The starting design was an 82-residue helical minibinder modelled against a SET domain-containing protein from metagenomes, possibly just one domain of that protein.

Target: MSILVPQNIDDIICNSVYTKETENGHAVFANHDIKKGDLIERGLARIVPLDGHDCQYCFTWSEDRTKWALCSGYATFYNTSKNANTVMNRDFEKYTFEIYAKTDISKHTELTHTYRSLGWRKCFSELDKTL

Starting binder: SRKRTKEEEEVVEQIARAVRLYFELLKKLGLEITKEDFEWLFEAHKKYLKKYGLTDEEGKKMFEEIFKGALFLDEEEKKKKQ

Predicted complex (target, then binder):
Amino acid sequence: MSILVPQNIDDIICNSVYTKETENGHAVFANHDIKKGDLIERGLARIVPLDGHDCQYCFTWSEDRTKWALCSGYATFYNTSKNANTVMNRDFEKYTFEIYAKTDISKHTELTHTYRSLGWRKCFSELDKTL
Amino acid sequence: SRKRTKEEEEVVEQIARAVRLYFELLKKLGLEITKEDFEWLFEAHKKYLKKYGLTDEEGKKMFEEIFKGALFLDEEEKKKKQ
Repeated sequence: MSILVPQNIDDIICNSVYTKETENGHAVFANHDIKKGDLIERGLARIVPLDGHDCQYCFTWSEDRTKWALCSGYATFYNTSKNANTVMNRDFEKYTFEIYAKTDISKHTELTHTYRSLGWRKCFSELDKTL
Repeated sequence: SRKRTKEEEEVVEQIARAVRLYFELLKKLGLEITKEDFEWLFEAHKKYLKKYGLTDEEGKKMFEEIFKGALFLDEEEKKKKQ
């Protein structure tokens, strides 16, 4: 299947964050102060033939949860939290996503979001017990 | 191309890091690293790269180097598993 290139997307945005790699994986942090409601990241999604129930890096990409995608930029590396400081909006038809700040976020604060699948996806079952 | 400021170079480095991580993720998940992935990423980012002082040619070369590096490492790992 050909990979879709978005036709009318605004600029890709991925410079508001940085990562640190630890023994437990990546974590993503604010690279400058971010105000509530600010757009933090805008990027692309690629449909993949993976079963997202076994793949923590995949995002659901349909309302019926039968399609899975990988996202460009840093979106995959945000750790999850039930009290996350960001929210992801997905456009299933344009294959784009945007991440917005839910609160004011100071430079160097860790960015987190809540995966909608946290409570039902097999690869998150142990993490969900600890959140 | 014009000389980039230190701040512009940092943005370019962040973009390159994100692209490198994407290819590393494809490899980690056992997905094929393809020319279509390179083309998709470059076309999506070229306006952004130009904003920070890279011509289309410079940006394409940067992404090609990352892509070729990812292919080389993937091929080497497949040889070790044989």

Two binder helices and their connecting loop formed the interface. Helix 1 ran from target Asn15 past Tyr74 and Phe77 to Tyr57, and the loop covered target Val48 to Leu50. From helix 2, Trp40 lay among target Ile3, Val5, Leu44, Ala45 and Arg46, while Asp37 formed a salt bridge with that arginine.

All structures and binding changes here were computed, not measured in the lab. Each trial modified the best design so far, called the reference.

## Trial 1: L31V

Binder Leu31, in the loop, rested on target Val48, Pro49 and Leu50. Predicted affinity was essentially unchanged with valine, and the reference stayed. The shorter side chain kept only Leu50, suggesting that full coverage of this patch was dispensable.

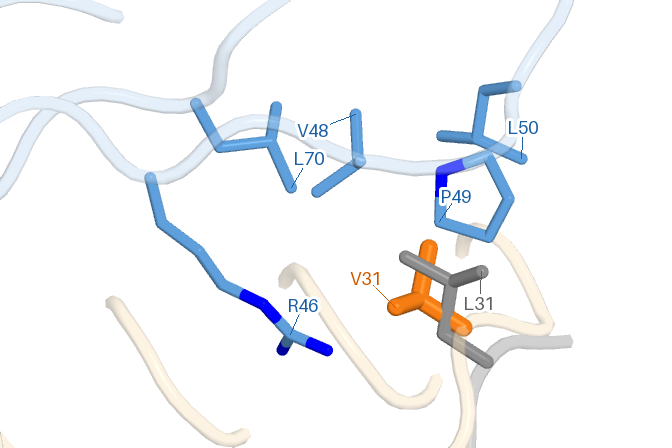
L31V beside target Val48, Pro49 and Leu50, with the old side chain gray, the new one orange and target residues blue. Dashes in these pictures mark polar contacts in a single prediction; some don't hold up in repeat predictions, and the text doesn't count them.

## Trial 2: R17S and A44D

Binder Arg17 grazed target Thr19 and Tyr74, while Ala44 sat against target Ile12 and Leu44. Predicted affinity fell sharply, and the pair was dropped. No reliable pose emerged. A carboxylate between hydrophobic residues could have been costly, though neither substitution was tested alone.

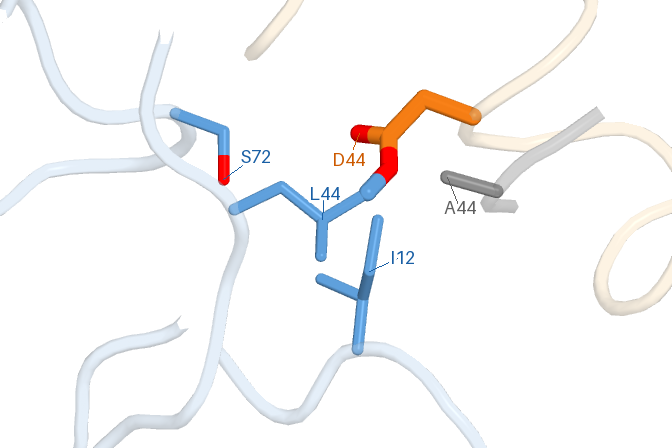
A44D with target Ile12, Leu44 and Ser72.

## Trial 3: Q14I and K27P

In helix 1, Gln14 hydrogen-bonded to target Tyr74 through both side chain and backbone; Lys27 had no consistent contact. The variant was predicted to bind more tightly and became the reference. Ile14 kept the backbone bond and packed against target Asn15 and Tyr74. Pro27 made no lasting contact, but binder Lys28 lost target Tyr57 and binder Tyr22 gained target Leu70. Either the new nonpolar packing or a proline-induced adjustment of the helix may have helped.

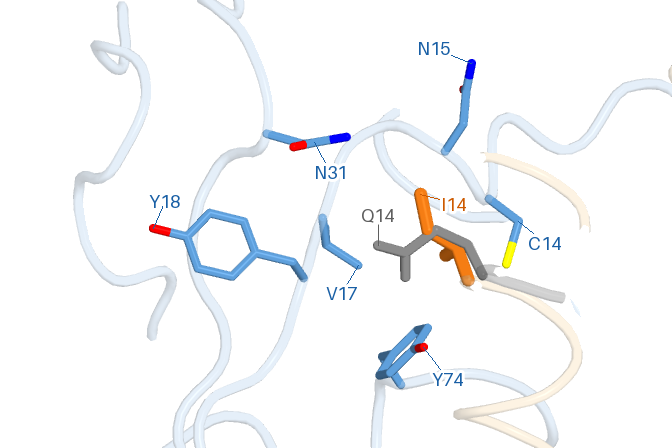
Q14I with target Asn15, Val17 and Tyr74.

## Trial 4: R17L and D56E

Binder Arg17 now hydrogen-bonded to target Thr19, and Asp56, in helix 3, had no regular partner. These substitutions were expected to enhance affinity, and both were carried forward. Leu17 only brushed target Thr19 and Tyr74, and Glu56 stayed off the interface, so the contacts did not explain the gain.

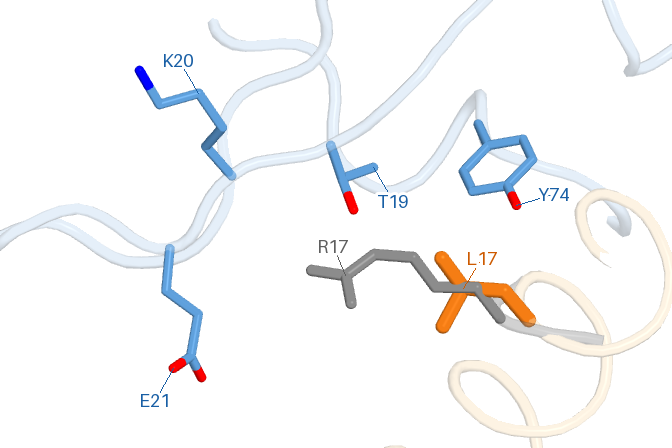
R17L near target Thr19 and Tyr74.

## Trial 5: A44M and Y52S

In helix 2, Ala44 contacted target Leu44, and Tyr52 lightly touched target Asn15. The pair was computed to be strongly unfavorable and was discarded. The model could not place the binder with confidence. Methionine may have been too large for the alanine's space, although losing the tyrosine could also have mattered.

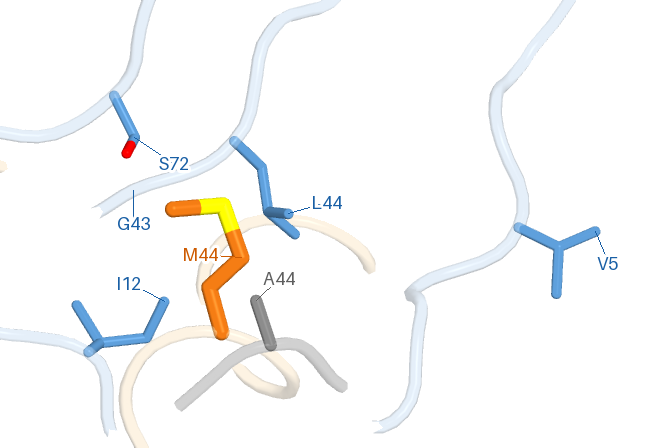
A44M with target Val5, Ile12 and Leu44.

## Trial 6: E36D and K47Q

Binder Glu36 formed a salt bridge with target Arg46 in this reference, and Lys47 skimmed target Gln7 and Ile9. The variant was predicted to bind far more weakly and was set aside. Asp36 lay against target Ile3 without the bridge, Gln47 scarcely reached target Asp11, and binder Val11 lost target Asn15. A shorter acid and a missing positive charge may each have worsened the electrostatic fit.

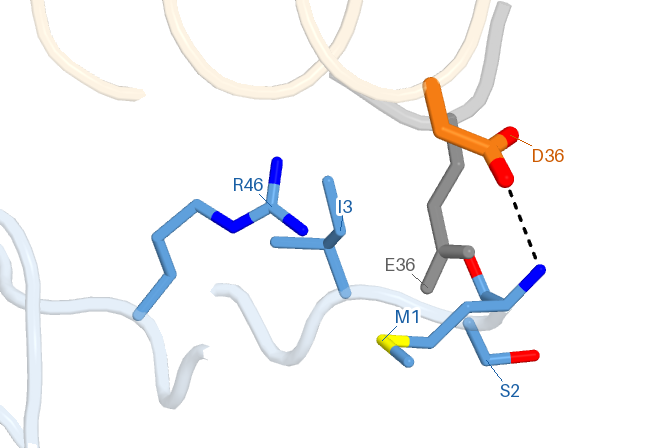
E36D with target Ile3 and Arg46.

## Trial 7: W40F

Binder Trp40 nestled against target Ile3, Leu44, Ala45 and Arg46. Phenylalanine was predicted to be severely damaging, so tryptophan stayed. Phe40 kept most of these neighbors but exchanged Ala45 for Ser72. The smaller ring probably filled the site less well, and it lacked the indole NH able to bond to the target backbone.

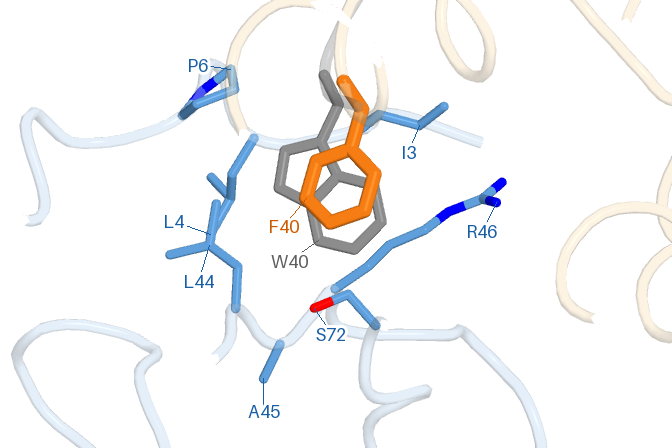
W40F among target Ile3, Leu44, Ala45, Arg46 and Ser72.

## Trial 8: L21Y and Y48W

Leu21, in helix 1, contacted target His26 and Phe77; Tyr48, in helix 2, lay on target Ile12 and Ile13. Enlarging both was expected to reduce affinity greatly, and the reference stood. With no dependable pose, crowding at either site remained only a guess.

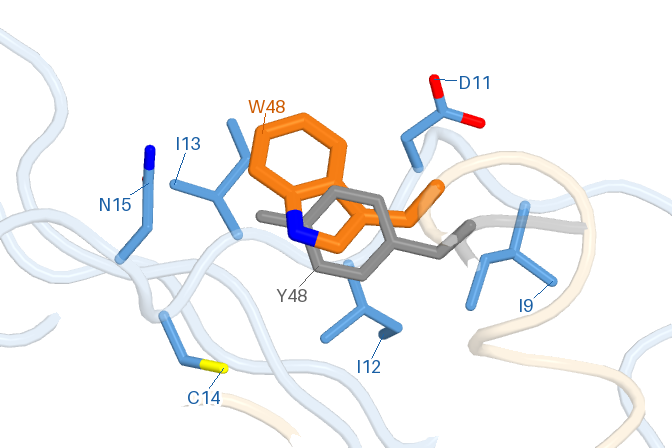
Y48W with target Ile12, Ile13 and Asn15.

## Trial 9: L21V and E43L

Binder Leu21, against target His26 and Phe77, was shortened, and Glu43, against target Val5, became nonpolar. Predicted affinity dropped steeply, and neither was kept. The binding mode was uncertain. Valine has less reach and suits helices less well than leucine, but E43L could equally have been responsible.

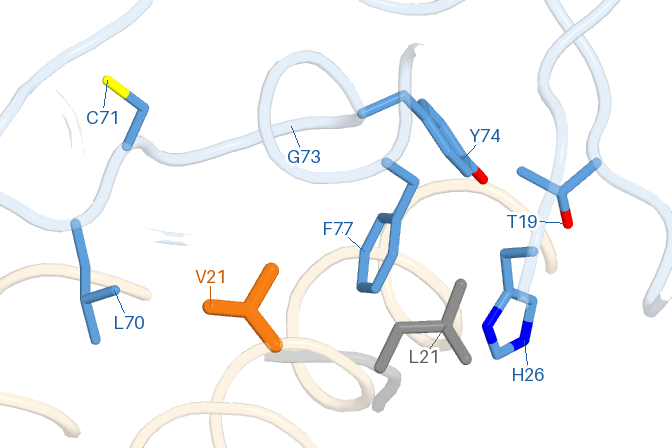
L21V, with the variant laid onto the earlier pose, near target His26, Tyr74 and Phe77.

## Trial 10: E39M and H45S

In helix 2, Glu39 had no persistent target contact and His45 just reached target Ile12. The pair was computed to be highly unfavorable and was rejected. No trustworthy complex resulted, and the sparse original contacts offered little explanation.

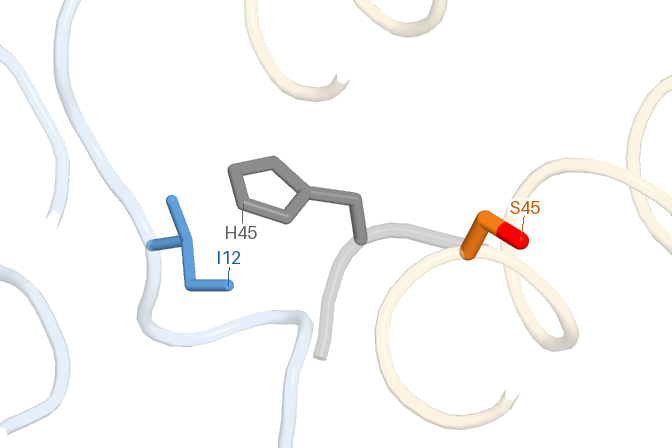
H45S near target Ile12.

## Trial 11: I14K and L31K

Binder Ile14 lay against target Asn15 and Tyr74, and Leu31 covered target Val48 to Leu50. The double lysine variant was predicted to bind more weakly and was not retained. Lys14 gained a hydrogen bond to the backbone of target Val17 but lost its packing on Tyr74, while Lys31 only grazed target Pro49 and Leu50. Charged side chains probably suited one or both surfaces poorly.

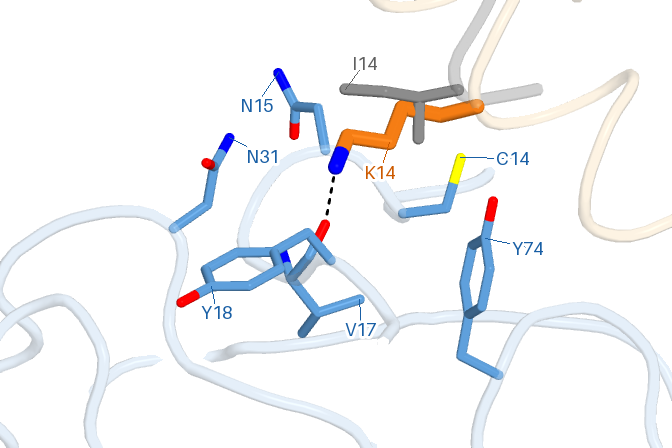
I14K with target Asn15, Val17 and Tyr74.

## Trial 12: V11S

Val11, in helix 1, leaned on target Asn15. Serine was expected to reduce affinity, and the reference was unchanged. The pose shifted, leaving Ser11 without a steady partner and detaching binder Ile14 from target Asn15 and Tyr74. Binder Glu10 and Glu13 took over those partners, apparently without compensating. In this background, valine may have helped hold the helix in register.

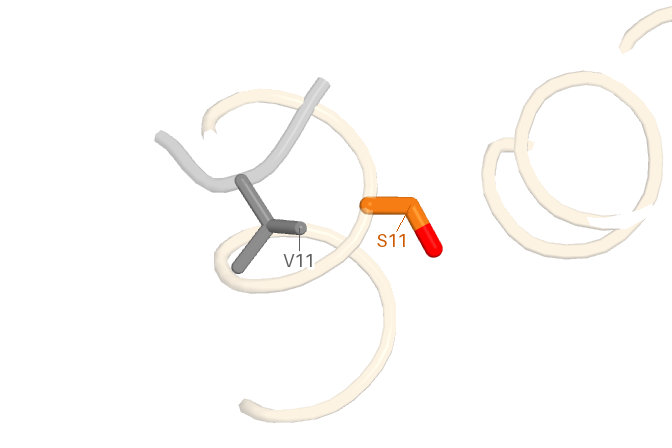
V11S, with the old binder laid onto the new pose and no target residue close enough to be drawn.

## Trial 13: Y48E

Binder Tyr48 covered target Ile12 and Ile13. Predicted affinity rose with glutamate, giving a new reference. Glu48 made only marginal contact with Ile12, so added packing was not the explanation. Removing a bulky ring may have let helix 2 settle better.

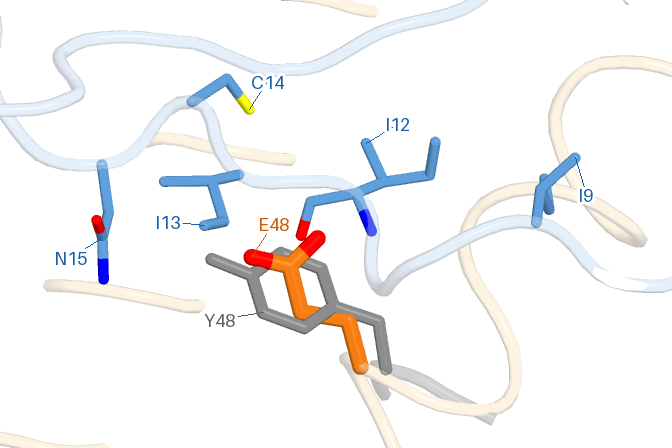
Y48E with target Ile12, Ile13 and Asn15.

## Trial 14: D37W

Binder Asp37 formed a salt bridge with target Arg46. Tryptophan was computed to be unfavorable and was not adopted. Trp37 packed against target Arg46 and Val48, while binder Leu21 and His45 lost target Tyr74 and Ile12, respectively. The extra nonpolar contact apparently could not replace the charge pair.

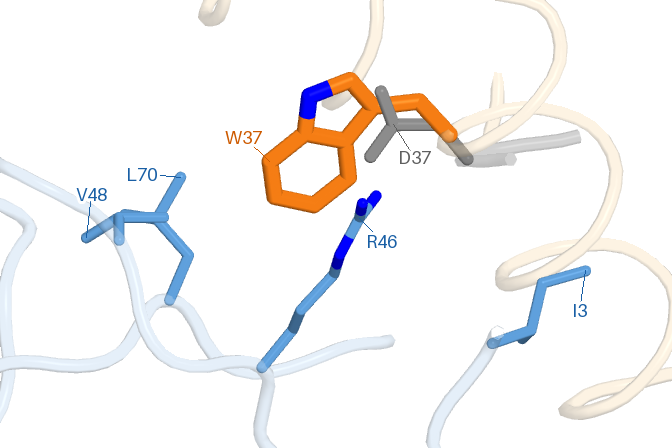
D37W with target Arg46 and Val48.

## Trial 15: V11S and E32P

Binder Val11 still touched target Asn15, and Glu32, in the loop, had no stable partner. Together the substitutions were predicted to be advantageous, and they entered the reference. This time Ser11 both packed against and hydrogen-bonded to Asn15, although binder Leu21 lost target His26. Pro32 stayed off the target but may have stiffened the loop. Either it or the Glu48 acquired since trial 12 could explain why serine fared differently.

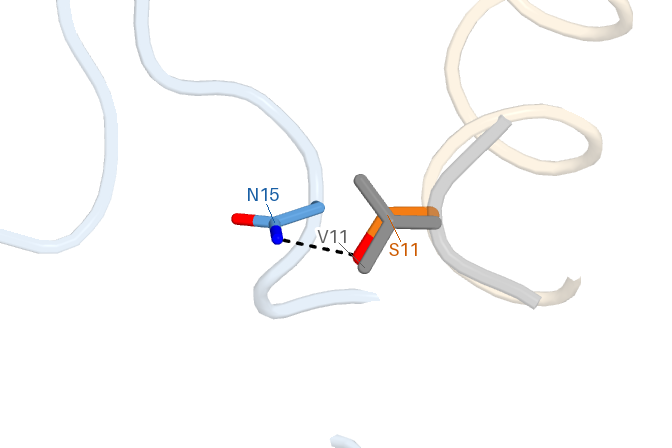
V11S beside target Asn15.

## Trial 16: L25M and D37M

Leu25, in helix 1, rested on target Tyr57, and binder Asp37 paired with target Arg46. Two methionines were predicted to be very damaging and were dropped. Met25 additionally reached target Leu70, Thr76 and Phe77, but Met37 merely lay against Arg46, which also lost a hydrogen bond from binder Tyr22. As in trial 14, lost polar pairing may have outweighed added packing, though Met25 was not tested separately.

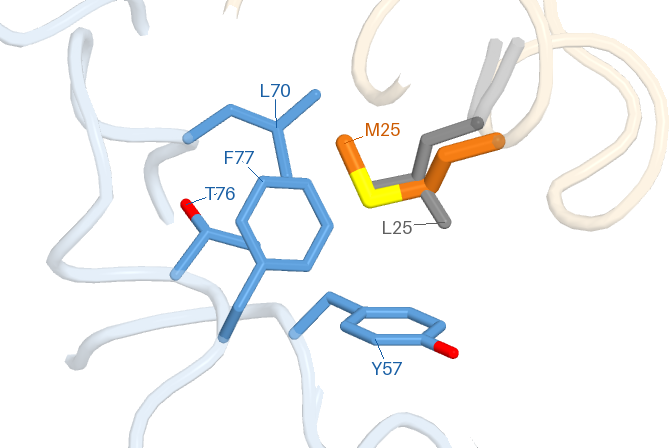
L25M with target Tyr57, Leu70, Thr76 and Phe77.

## Trial 17: S11L and L21T

Binder Ser11 hydrogen-bonded to target Asn15, and Leu21 contacted target Phe77. Predicted affinity fell substantially, so the reference held. Both new residues touched the same partners, but the hydrogen bond disappeared, as did binder contacts from Ile14, Tyr22 and Lys47 to target Tyr74, Arg46 and Asp11, respectively. These scattered losses suggested poorer overall seating, which either substitution could have caused.

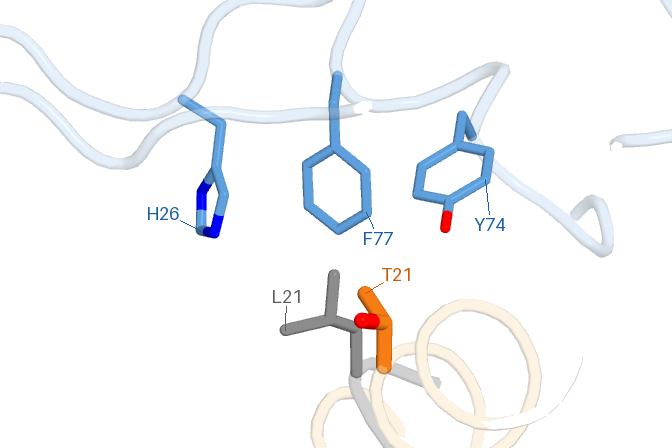
L21T with target His26, Tyr74 and Phe77.

## The final design

The best design came from trial 15 and carried V11S, Q14I, R17L, K27P, E32P, Y48E and D56E. It was predicted to bind far more tightly than the start, with a confidently modelled interface.

Final binder: SRKRTKEEEESVEIIALAVRLYFELLPKLGLPITKEDFEWLFEAHKKELKKYGLTEEEGKKMFEEIFKGALFLDEEEKKKKQ

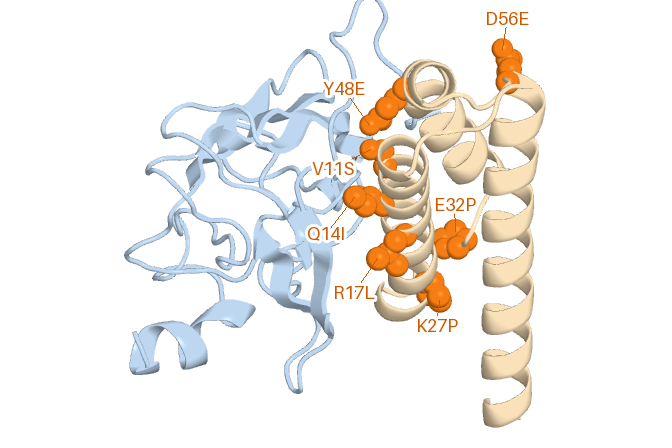
The whole final complex, with the target pale blue, the binder pale orange and side chains that differ from the start as orange spheres.

## What the predictions favored

Single substitutions gave the clearest guidance: the predictions favored tryptophan at binder position 40, in the hydrophobic site around target Ile3 and Leu44, and aspartate at 37, opposite target Arg46. At binder position 48, glutamate was preferred to tyrosine despite making less contact.

Paired substitutions more tentatively supported binder Ile14 against target Tyr74, Leu21 against Phe77, Leu25 against Tyr57, a small Ala44 against Leu44, and Glu36 and Lys47 near target Arg46 and Asp11. Binder position 31 accepted leucine or valine, while serine at 11 appeared useful only in a background that let it bond to target Asn15.

The changes to avoid were shrinking binder Trp40, trading the Arg46 salt bridge for nonpolar bulk and, less certainly, replacing Leu21 or putting charge or bulk at binder position 44.